# Reshaping a minibinder against a bacterial DDE-type integrase

The target was a bacterial DDE-type integrase/transposase/recombinase.

Target sequence: TGQPYQVAENVLNREFQADRPLQKLVTDITYLPFGPKQLYLSSIQDLFNGEIIAYSIGDCQNVAFVLDTLSQLPSLPEGCTLHSDQGSVYTSYAYQQKIKERGITMSMSRKG

Starting binder: MKFREVFRYFVESLAETVGDPEGARRAKRALERKLAGRDDDEELSEAEQMAVLRDIVDEFLPLLERYLRRKRARRGRRHQ

Predicted complex (target, then binder):
């Protein structure tokens, strides 16, 4: 396919505090040890109170995995920001299209 | 490995990750209650397996929330 992947601007730069629920969210994948293999936890945390408001558990870190977590979010207020690193699942066309459909402003950390 | 053993192993791995050995004991008891009456040889559907895994993660949510917050803070300091 010819669709470019997208790297969102770091909109949350220096402003990681939230005054209300569902205003500023962060997502990441955590590796969980499981003997000779790993499981993964995809999480979305609300920065207002630190609550994990959506999560998925899996053995693959593909786009479907993070889309499953995104699908668990409730209705969001206008202007909700979702922050992530620049992982390939988050920069994928499919993920960015779902973010746009939800009206979410995507924010990504800078590469070091 | 039988499904009970797999889930108990997951409980211990998660407890180790978040640093909560008492959480492991709570989660193992909850797991036994949820699986009470099931045959050891019974196959669980993907939906059933996910429900059990979510019950386990739910036992550790407050510590997971703190763990993830601390991990994020350490990453931010390294990138300054």
């Amino acid at each position: 396919t010819g669709q470019p992947y997208q790297v969102a601007e770091n909109v949350l730069n220096r402003e990681f505090q939230a005054d209300r629920p569902l205003q500023k969210l962060v997502t990441d994948i955590t590796y969980l040890p499981f003997g000779p293999k790993q499981l993964y936890l995809s999480s979305i945390q609300d920065l207002f109170n630190g609550e994990i408001i959506a999560y998925s558990i899996g053995d693959c870190q593909n786009v479907a995995f993070v889309l499953d977590t995104l699908s668990q979010l409730p209705s969001l207020p206008e202007g909700c920001t979702l922050h992530s690193d620049q992982g390939s699942v988050y920069t994928s066309y499919a993920y960015q299209q779902k973010i746009k459909e939800r009206g979410i402003t995507m924010s990504m950390s800078r590469k070091g | 490995m039988k499904f009970r053993e797999v889930f108990r192993y997951f409980v211990e791995s998660l407890a180790e990750t978040v640093g909560d050995p008492e959480g492991a004991r709570r989660a193992k008891r909850a797991l036994e209650r949820k699986l009470a009456g099931r045959d050891d040889d019974e196959e669980l559907s993907e939906a059933e397996q996910m429900a059990v895994l979510r019950d386990i993660v739910d036992e550790f949510l407050p510590l997971l929330e703190r763990y993830l917050r601390r991990k994020r803070a350490r990453r931010g300091r390294r990138h300054q």

Every structure and outcome here came from computational prediction, with nothing measured in a lab.

## Step 1: Position 9

The opening substitution put aspartate in place of Tyr9, on the binder's first helix, where the tyrosine lay against the target's Phe34 and Gly35. Predicted binding was stronger, and Asp9 was carried forward. The aspartate made no consistent contact with the target, so the contacts did not explain the gain.

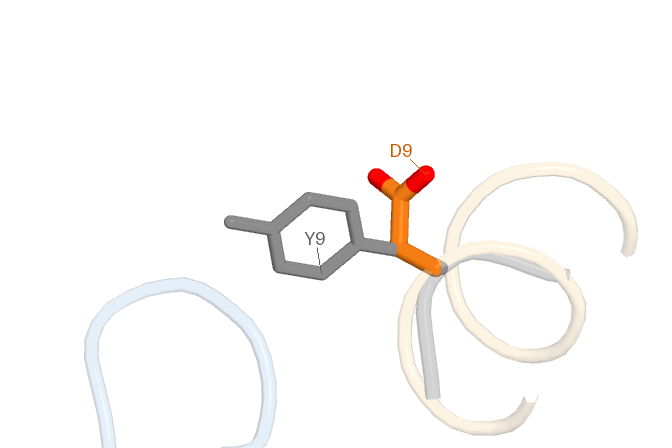
Aspartate (orange) in place of Tyr9 (gray), with the old binder overlaid on the new pose and no target residue (blue in other close-ups) near enough to draw. Here and below, any dashes link polar atoms that lie close in one sampled model; some don't hold up in repeat predictions, and the text doesn't count them.

## Step 2: Position 7

Next came aspartate in place of Phe7, a residue on the same helix with no lasting target contact. The design ranked lower and was set aside. Asp7 only grazed the target's Pro33, Phe34 and Gly35, while the binder shifted and its Phe10 lost touch with Phe34. Perhaps Phe7 had helped hold the helix in position.

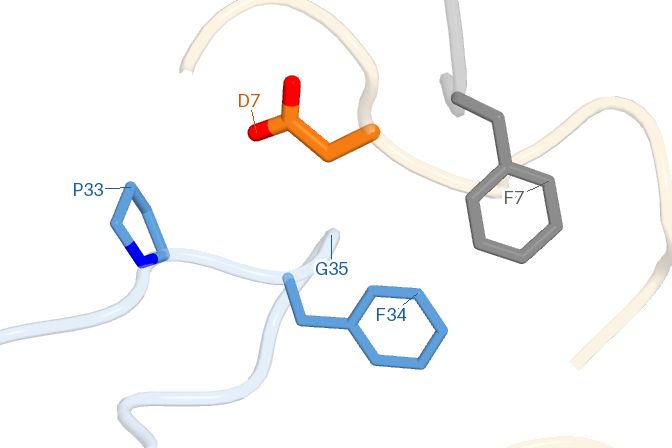
Aspartate in place of Phe7 near target Pro33, Phe34 and Gly35, with the old binder overlaid.

## Step 3: Position 69

On the third helix, tyrosine went in place of Arg69, which had brushed the target's Gln45. Predicted binding was essentially unchanged, and arginine stayed. Tyr69 rested against the target's Gln45 and Leu47, but binder Leu68 let go of target Ile52, so gains and losses may have cancelled.

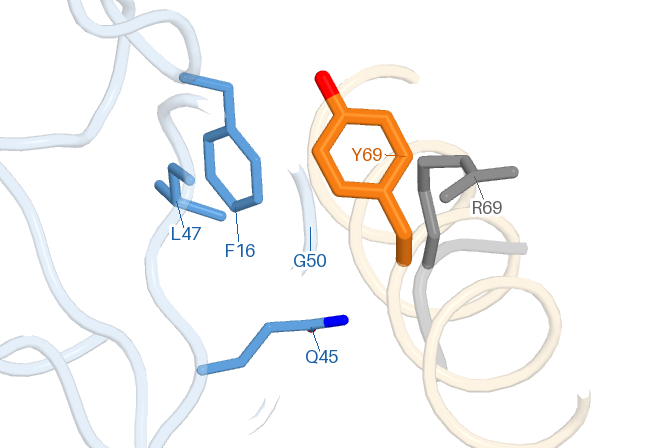
Tyrosine in place of Arg69, with target Phe16, Gln45, Leu47 and Gly50.

## Step 4: Positions 64, 71 and 72

This step put lysine in place of Leu64, tyrosine in place of Lys71 and glycine in place of Arg72, all on the third helix. Leu64 had touched the target's Leu41, Lys71 had formed a salt bridge with its Asp28, and Arg72 had met its Val26 and hydrogen-bonded to its Gln45.

Predicted binding was far weaker, and none was kept. The binder took a different pose, with Lys64 on target Ile53, Tyr71 on target Pro21 and Gly72 just reaching target Leu22. Losing hydrophobic and polar anchors together probably dislodged it, though no single substitution could be blamed.

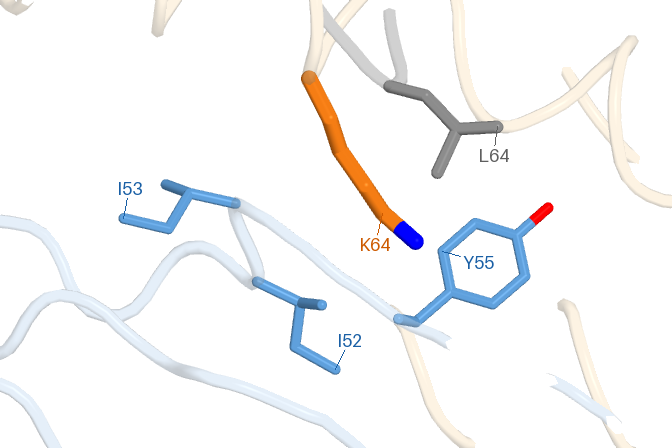
Lysine in place of Leu64 near target Ile52, Ile53 and Tyr55, with the old binder overlaid.

## Step 5: Position 10

Back on the first helix, methionine went in place of Phe10, whose ring sat among the target's Leu32, Phe34 and Leu39. This was predicted to weaken binding and was dropped. Met10 reached only Phe34, suggesting that a flexible chain covered this hydrophobic patch less well than a broad ring.

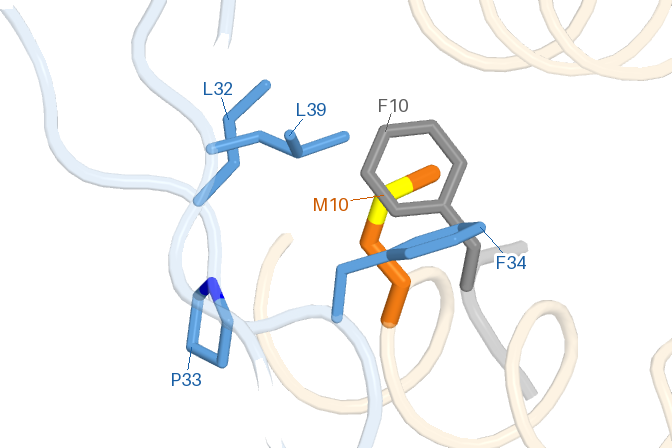
Methionine in place of Phe10, with target Leu32, Pro33, Phe34 and Leu39.

## Step 6: Position 61

What about glutamate in place of Leu61, a third-helix residue nestled against the target's Ile52 and Tyr55? It was expected to enhance affinity, and this became the best design so far. Glu61 kept only Tyr55, but the pose shifted, bringing binder Phe3 onto target Phe34 and binder Met50 onto target Gly58 and Asp59. The gain may have owed more to that repositioning than to the charge itself.

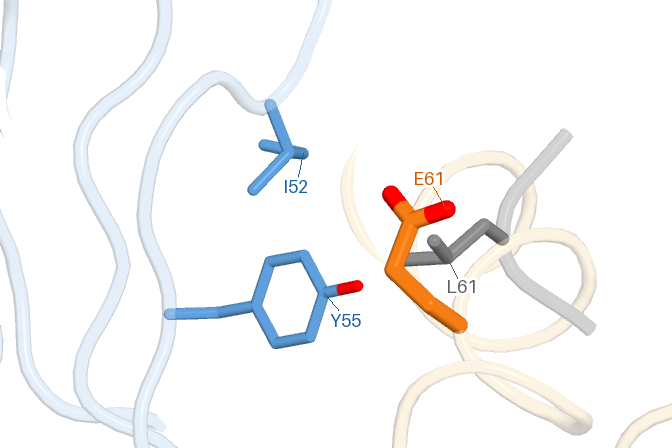
Glutamate in place of Leu61, beside target Ile52 and Tyr55.

## Step 7: Position 10

With Glu61 present, methionine was again tried in place of Phe10, which now touched the target's Leu32 and Phe34. The variant ranked lower, so phenylalanine remained. Met10 kept the same partners, which left the loss unexplained by contacts, although a rigid aromatic ring may simply have fitted them better.

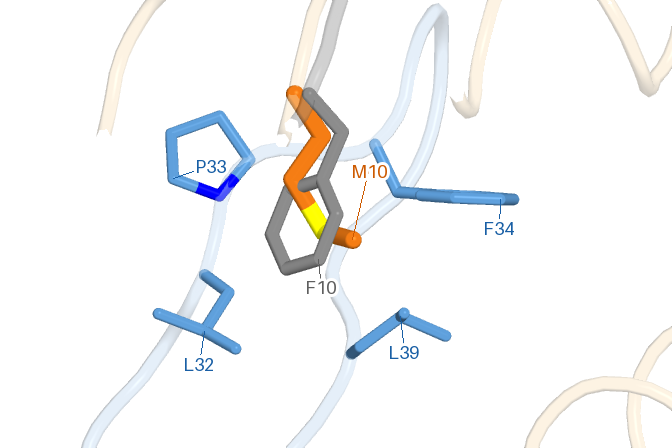
Methionine in place of Phe10, facing target Leu32, Pro33, Phe34 and Leu39.

## Step 8: Positions 10, 65 and 68

Methionine in place of Phe10 then came with glutamine in place of Glu65 and phenylalanine in place of Leu68. Phe10 had covered the target's Leu32 and Phe34. On the third helix, Glu65 had lain against target Glu51 and Ile52, hydrogen-bonding to the latter's backbone, and Leu68 had met target Thr30, Leu41 and Ile52.

The combination was expected to reduce affinity sharply and was discarded. The binder could not be placed reliably, leaving no contacts to interpret.

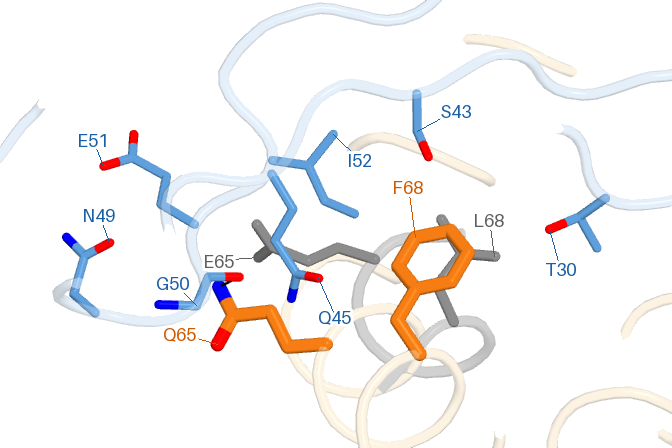
Phenylalanine in place of Leu68 and glutamine in place of Glu65, with target residues including Thr30, Gln45, Glu51 and Ile52.

## Step 9: Positions 7, 49 and 75

Here leucine went in place of Phe7, glutamate in place of Gln49 and glutamine in place of Arg75. Phe7 by now touched the target's Phe34, while on the third helix Gln49 skimmed target Lys37 and Arg75 formed a salt bridge with target Asp28.

The design ranked far lower and was not kept. Its pose was uncertain. Removing the ring or the salt bridge could have mattered, but the effects could not be separated.

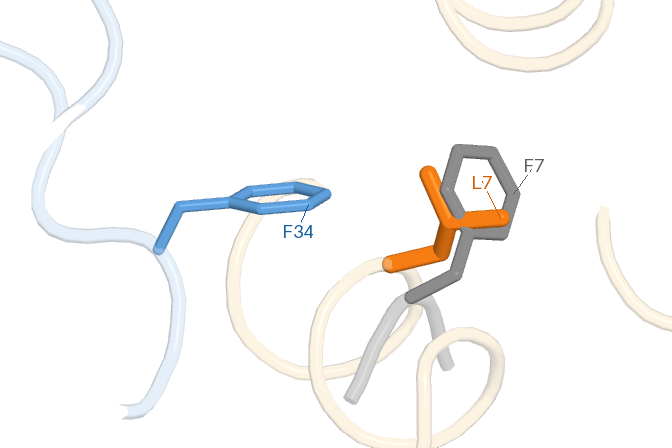
Leucine in place of Phe7, beside target Phe34.

## Step 10: Position 68

Phenylalanine in place of Leu68 was now tried alone, where leucine met the target's Thr30, Leu41 and Ile52. Predicted binding was much weaker, and leucine stayed. The ring made only glancing contact with target Thr30, Ser43, Gln45 and Ile52, and the binder moved, losing the contacts its Phe3 and Met50 had gained in step 6. That arrangement apparently had little room for a larger side chain.

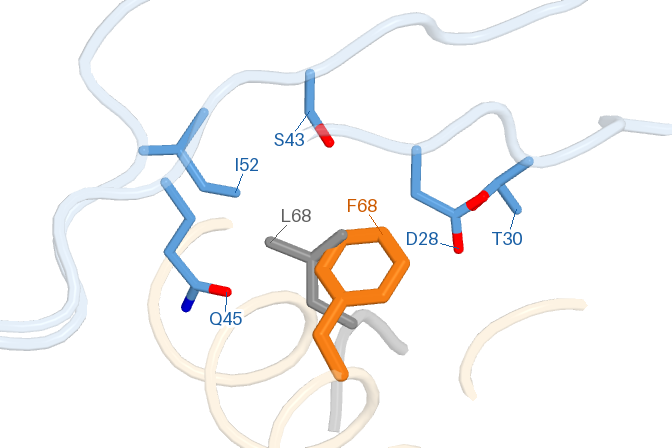
Phenylalanine in place of Leu68 near target Thr30, Ser43, Gln45 and Ile52, with the old binder overlaid.

## Step 11: Position 36

Glycine went in place of Ala36, a binder loop residue without any regular target contact. This was predicted to weaken binding greatly and was rejected. Gly36 also stayed off the interface, yet the pose shifted and the same Phe3 and Met50 contacts disappeared. A more flexible loop may have altered how the helices were presented.

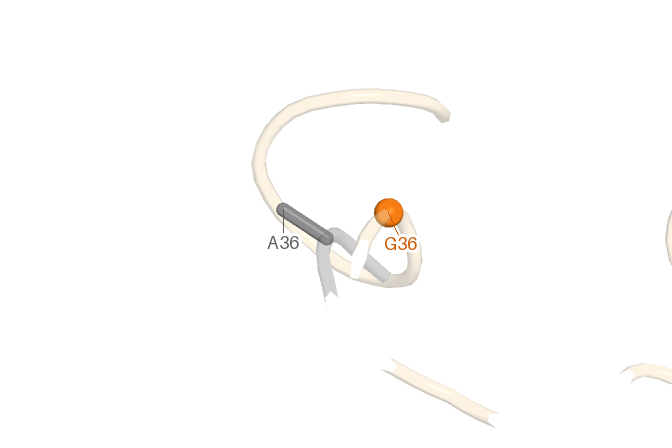
Glycine in place of Ala36, with the old binder overlaid and no target residue close enough to draw.

## Step 12: Positions 10, 65 and 69

This step combined valine in place of Phe10, arginine in place of Glu65 and histidine in place of Arg69. Phe10 had touched the target's Leu32 and Phe34, while Glu65 had hydrogen-bonded to its backbone at Ile52, and Arg69 at Asn49 and Gly50.

The variant ranked far lower and was dropped. In a shifted pose, Val10 kept only Phe34, Arg65 lay against target Gly50 and Glu51 without the backbone bond, and His69 found no stable partner. Any of these losses could have contributed.

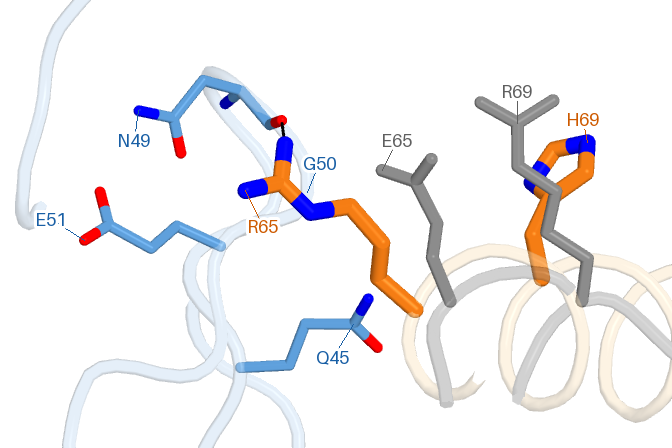
Arginine in place of Glu65 and histidine in place of Arg69 near target Gln45, Asn49, Gly50 and Glu51, with the old binder overlaid.

## Step 13: Position 10

Isoleucine was next in place of Phe10, opposite the target's Leu32 and Phe34. Predicted binding was far weaker, so the best design so far stood. No dependable pose emerged. Hydrophobicity alone seemed insufficient here, perhaps because a short, branched chain could not match the ring's reach.

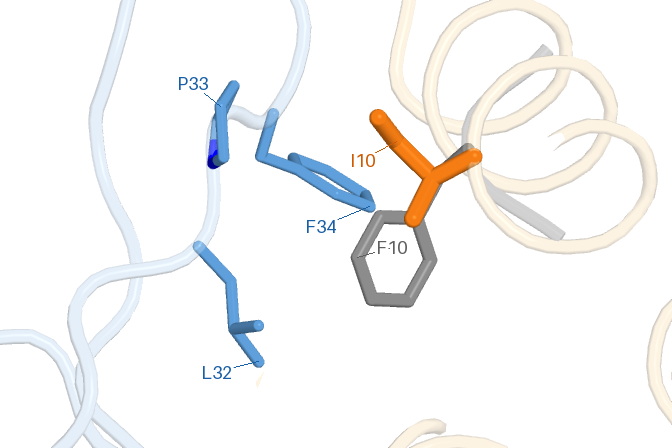
Isoleucine in place of Phe10, laid onto the earlier pose beside target Leu32, Pro33 and Phe34.

## Step 14: Positions 13, 50 and 53

Then came glutamine in place of Ser13, arginine in place of Met50 and methionine in place of Leu53. Ser13, on the first helix, had no persistent contact at this stage. On the third, Met50 lay along target Ile57, Gly58 and Asp59, and Leu53 against target Phe34 and Leu39.

The set was expected to reduce affinity greatly and was abandoned. The binder's position was unresolved, so disrupted hydrophobic packing was only a possible explanation.

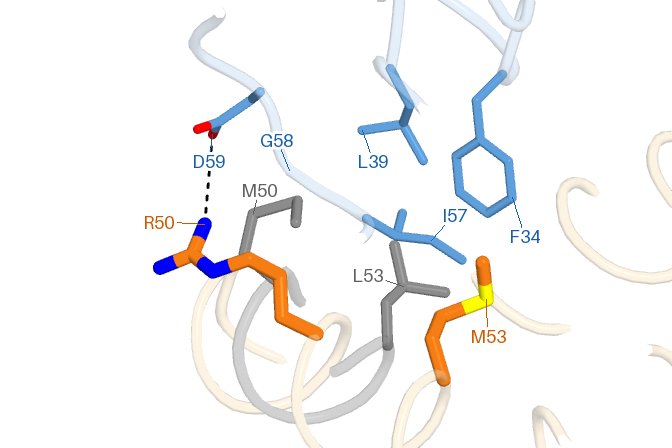
Arginine in place of Met50 and methionine in place of Leu53, with target Phe34, Leu39, Ile57, Gly58 and Asp59.

## Step 15: Position 50

Asparagine alone went in place of Met50, which spanned the target's Ile57, Gly58 and Asp59. The design ranked much lower, and methionine was retained. Asn50 hydrogen-bonded to Asp59 but gave up the packing, and binder Glu46 came close to that same aspartate. Lost hydrophobic contact and repulsion between like charges probably outweighed the new bond.

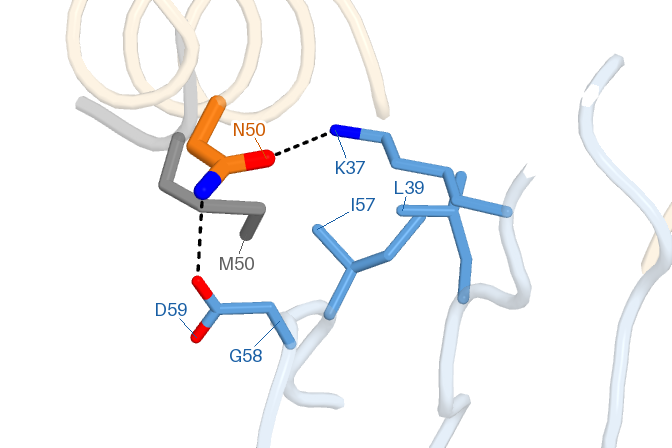
Asparagine in place of Met50, with target Lys37, Leu39, Ile57, Gly58 and Asp59.

## Step 16: Positions 61, 65 and 68

This step put leucine in place of Glu61, glutamine in place of Glu65 and phenylalanine in place of Leu68. Glu61 had touched the target's Tyr55, Glu65 its Glu51 and Ile52, and Leu68 its Thr30, Leu41 and Ile52.

Together they were predicted to strengthen binding, and all were carried forward, reversing step 6. In a shifted pose, Leu61 met target Ile52 and Tyr55, Gln65 kept the backbone hydrogen bond to Ile52 and added target Gly50, and Phe68 settled against target Gln45 and Ile52. Binder Met1 and Asp9 reached target Phe34, and Phe10 regained target Leu39.

Phe68 had ranked far lower alongside Glu61 and Glu65, so its effect appeared to depend on its neighbours. Leu61, Gln65 or both may have allowed a pose that accommodated the ring.

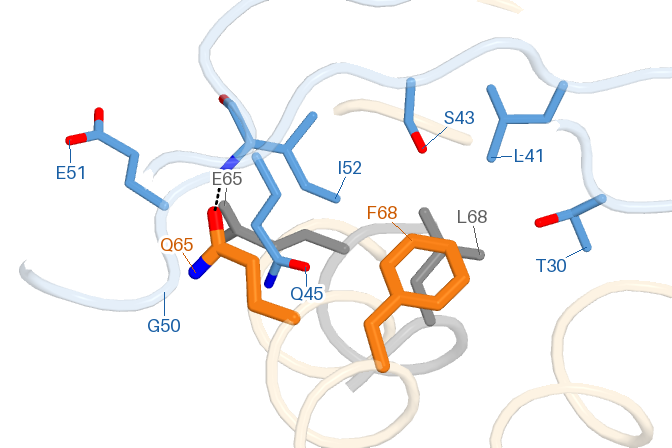
Glutamine in place of Glu65 and phenylalanine in place of Leu68, with target residues including Gln45, Gly50, Glu51 and Ile52.

## Step 17: Position 68

Glutamine then went in place of Phe68, whose ring leaned on the target's Gln45 and Ile52. Predicted binding was much weaker, and the ring stayed. Gln68 hydrogen-bonded to target Ser43 instead, and a shift pulled binder Met1 and Asp9 off target Phe34. A polar bond was apparently a poor exchange for covering Ile52.

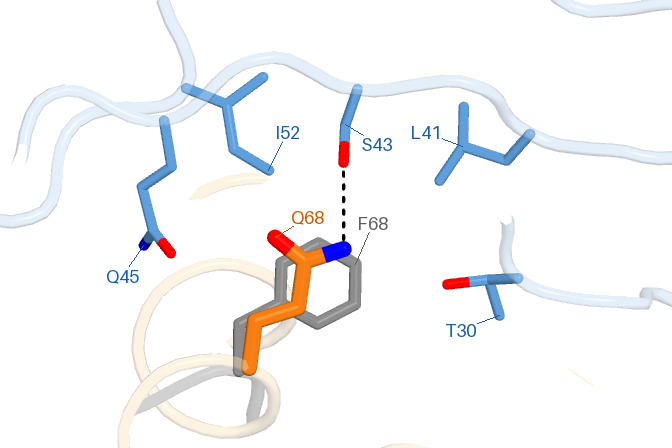
Glutamine in place of Phe68, with target Thr30, Leu41, Ser43, Gln45 and Ile52.

## Step 18: Position 10

Methionine went in place of Phe10 again, with the ring back among the target's Leu32, Phe34 and Leu39. This was expected to reduce affinity steeply and was not adopted. Met10 merely brushed target Leu32, Pro33 and Phe34, and binder Ser13 lost its hydrogen bond to the Pro33 backbone. The ring probably helped seat the whole first helix.

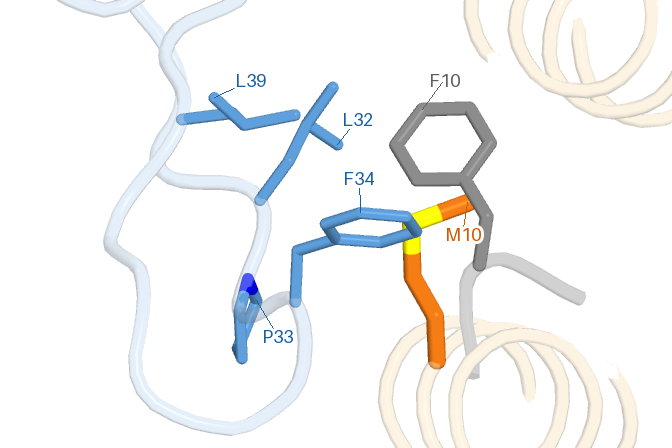
Methionine in place of Phe10, alongside target Leu32, Pro33, Phe34 and Leu39.

## What this target wanted from a binder

The best design overall came from step 16. It differed from the start at Asp9, Gln65 and Phe68, ranked far higher, and had a confidently predicted interface.

Final binder: MKFREVFRDFVESLAETVGDPEGARRAKRALERKLAGRDDDEELSEAEQMAVLRDIVDEFLPLLQRYFRRKRARRGRRHQ

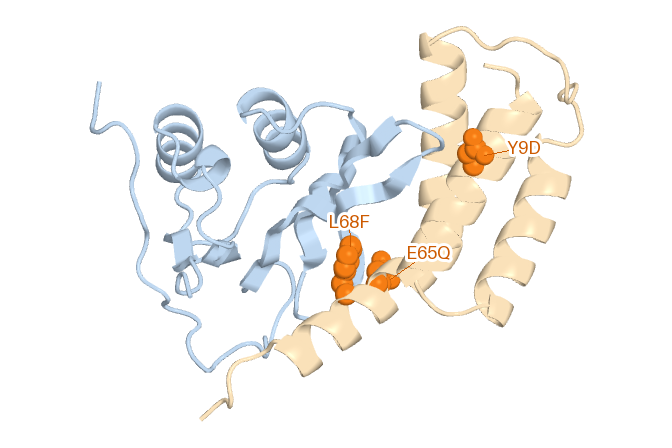
The final complex, with the target pale blue, the binder pale orange and side chains that differ from the start as orange spheres.

The predictions favored two helices covering hydrophobic residues on the target's strands. On the binder's first helix, the clearest preference was phenylalanine at position 10, against target Leu32, Phe34 and Leu39. Phenylalanine also ranked above aspartate at position 7, while aspartate ranked above tyrosine at position 9.

On the third helix, the predictions favored methionine at position 50, against target Ile57, and the combination of Leu61, Gln65 and Phe68 around target Ile52, with position 65 supplying a hydrogen bond to its backbone. Positions 61 and 68 were best judged with their neighbours. Binder Leu53 and Val57 added hydrophobic contact, and Asp58 and Arg72 hydrogen-bonded to target Tyr55 and Gln45 respectively, though none of these was varied alone.

The predictions argued against non-aromatic replacements for Phe10, polar side chains at binder positions 50 and 68 even when they gained a hydrogen bond, and glycine at loop position 36, off the interface.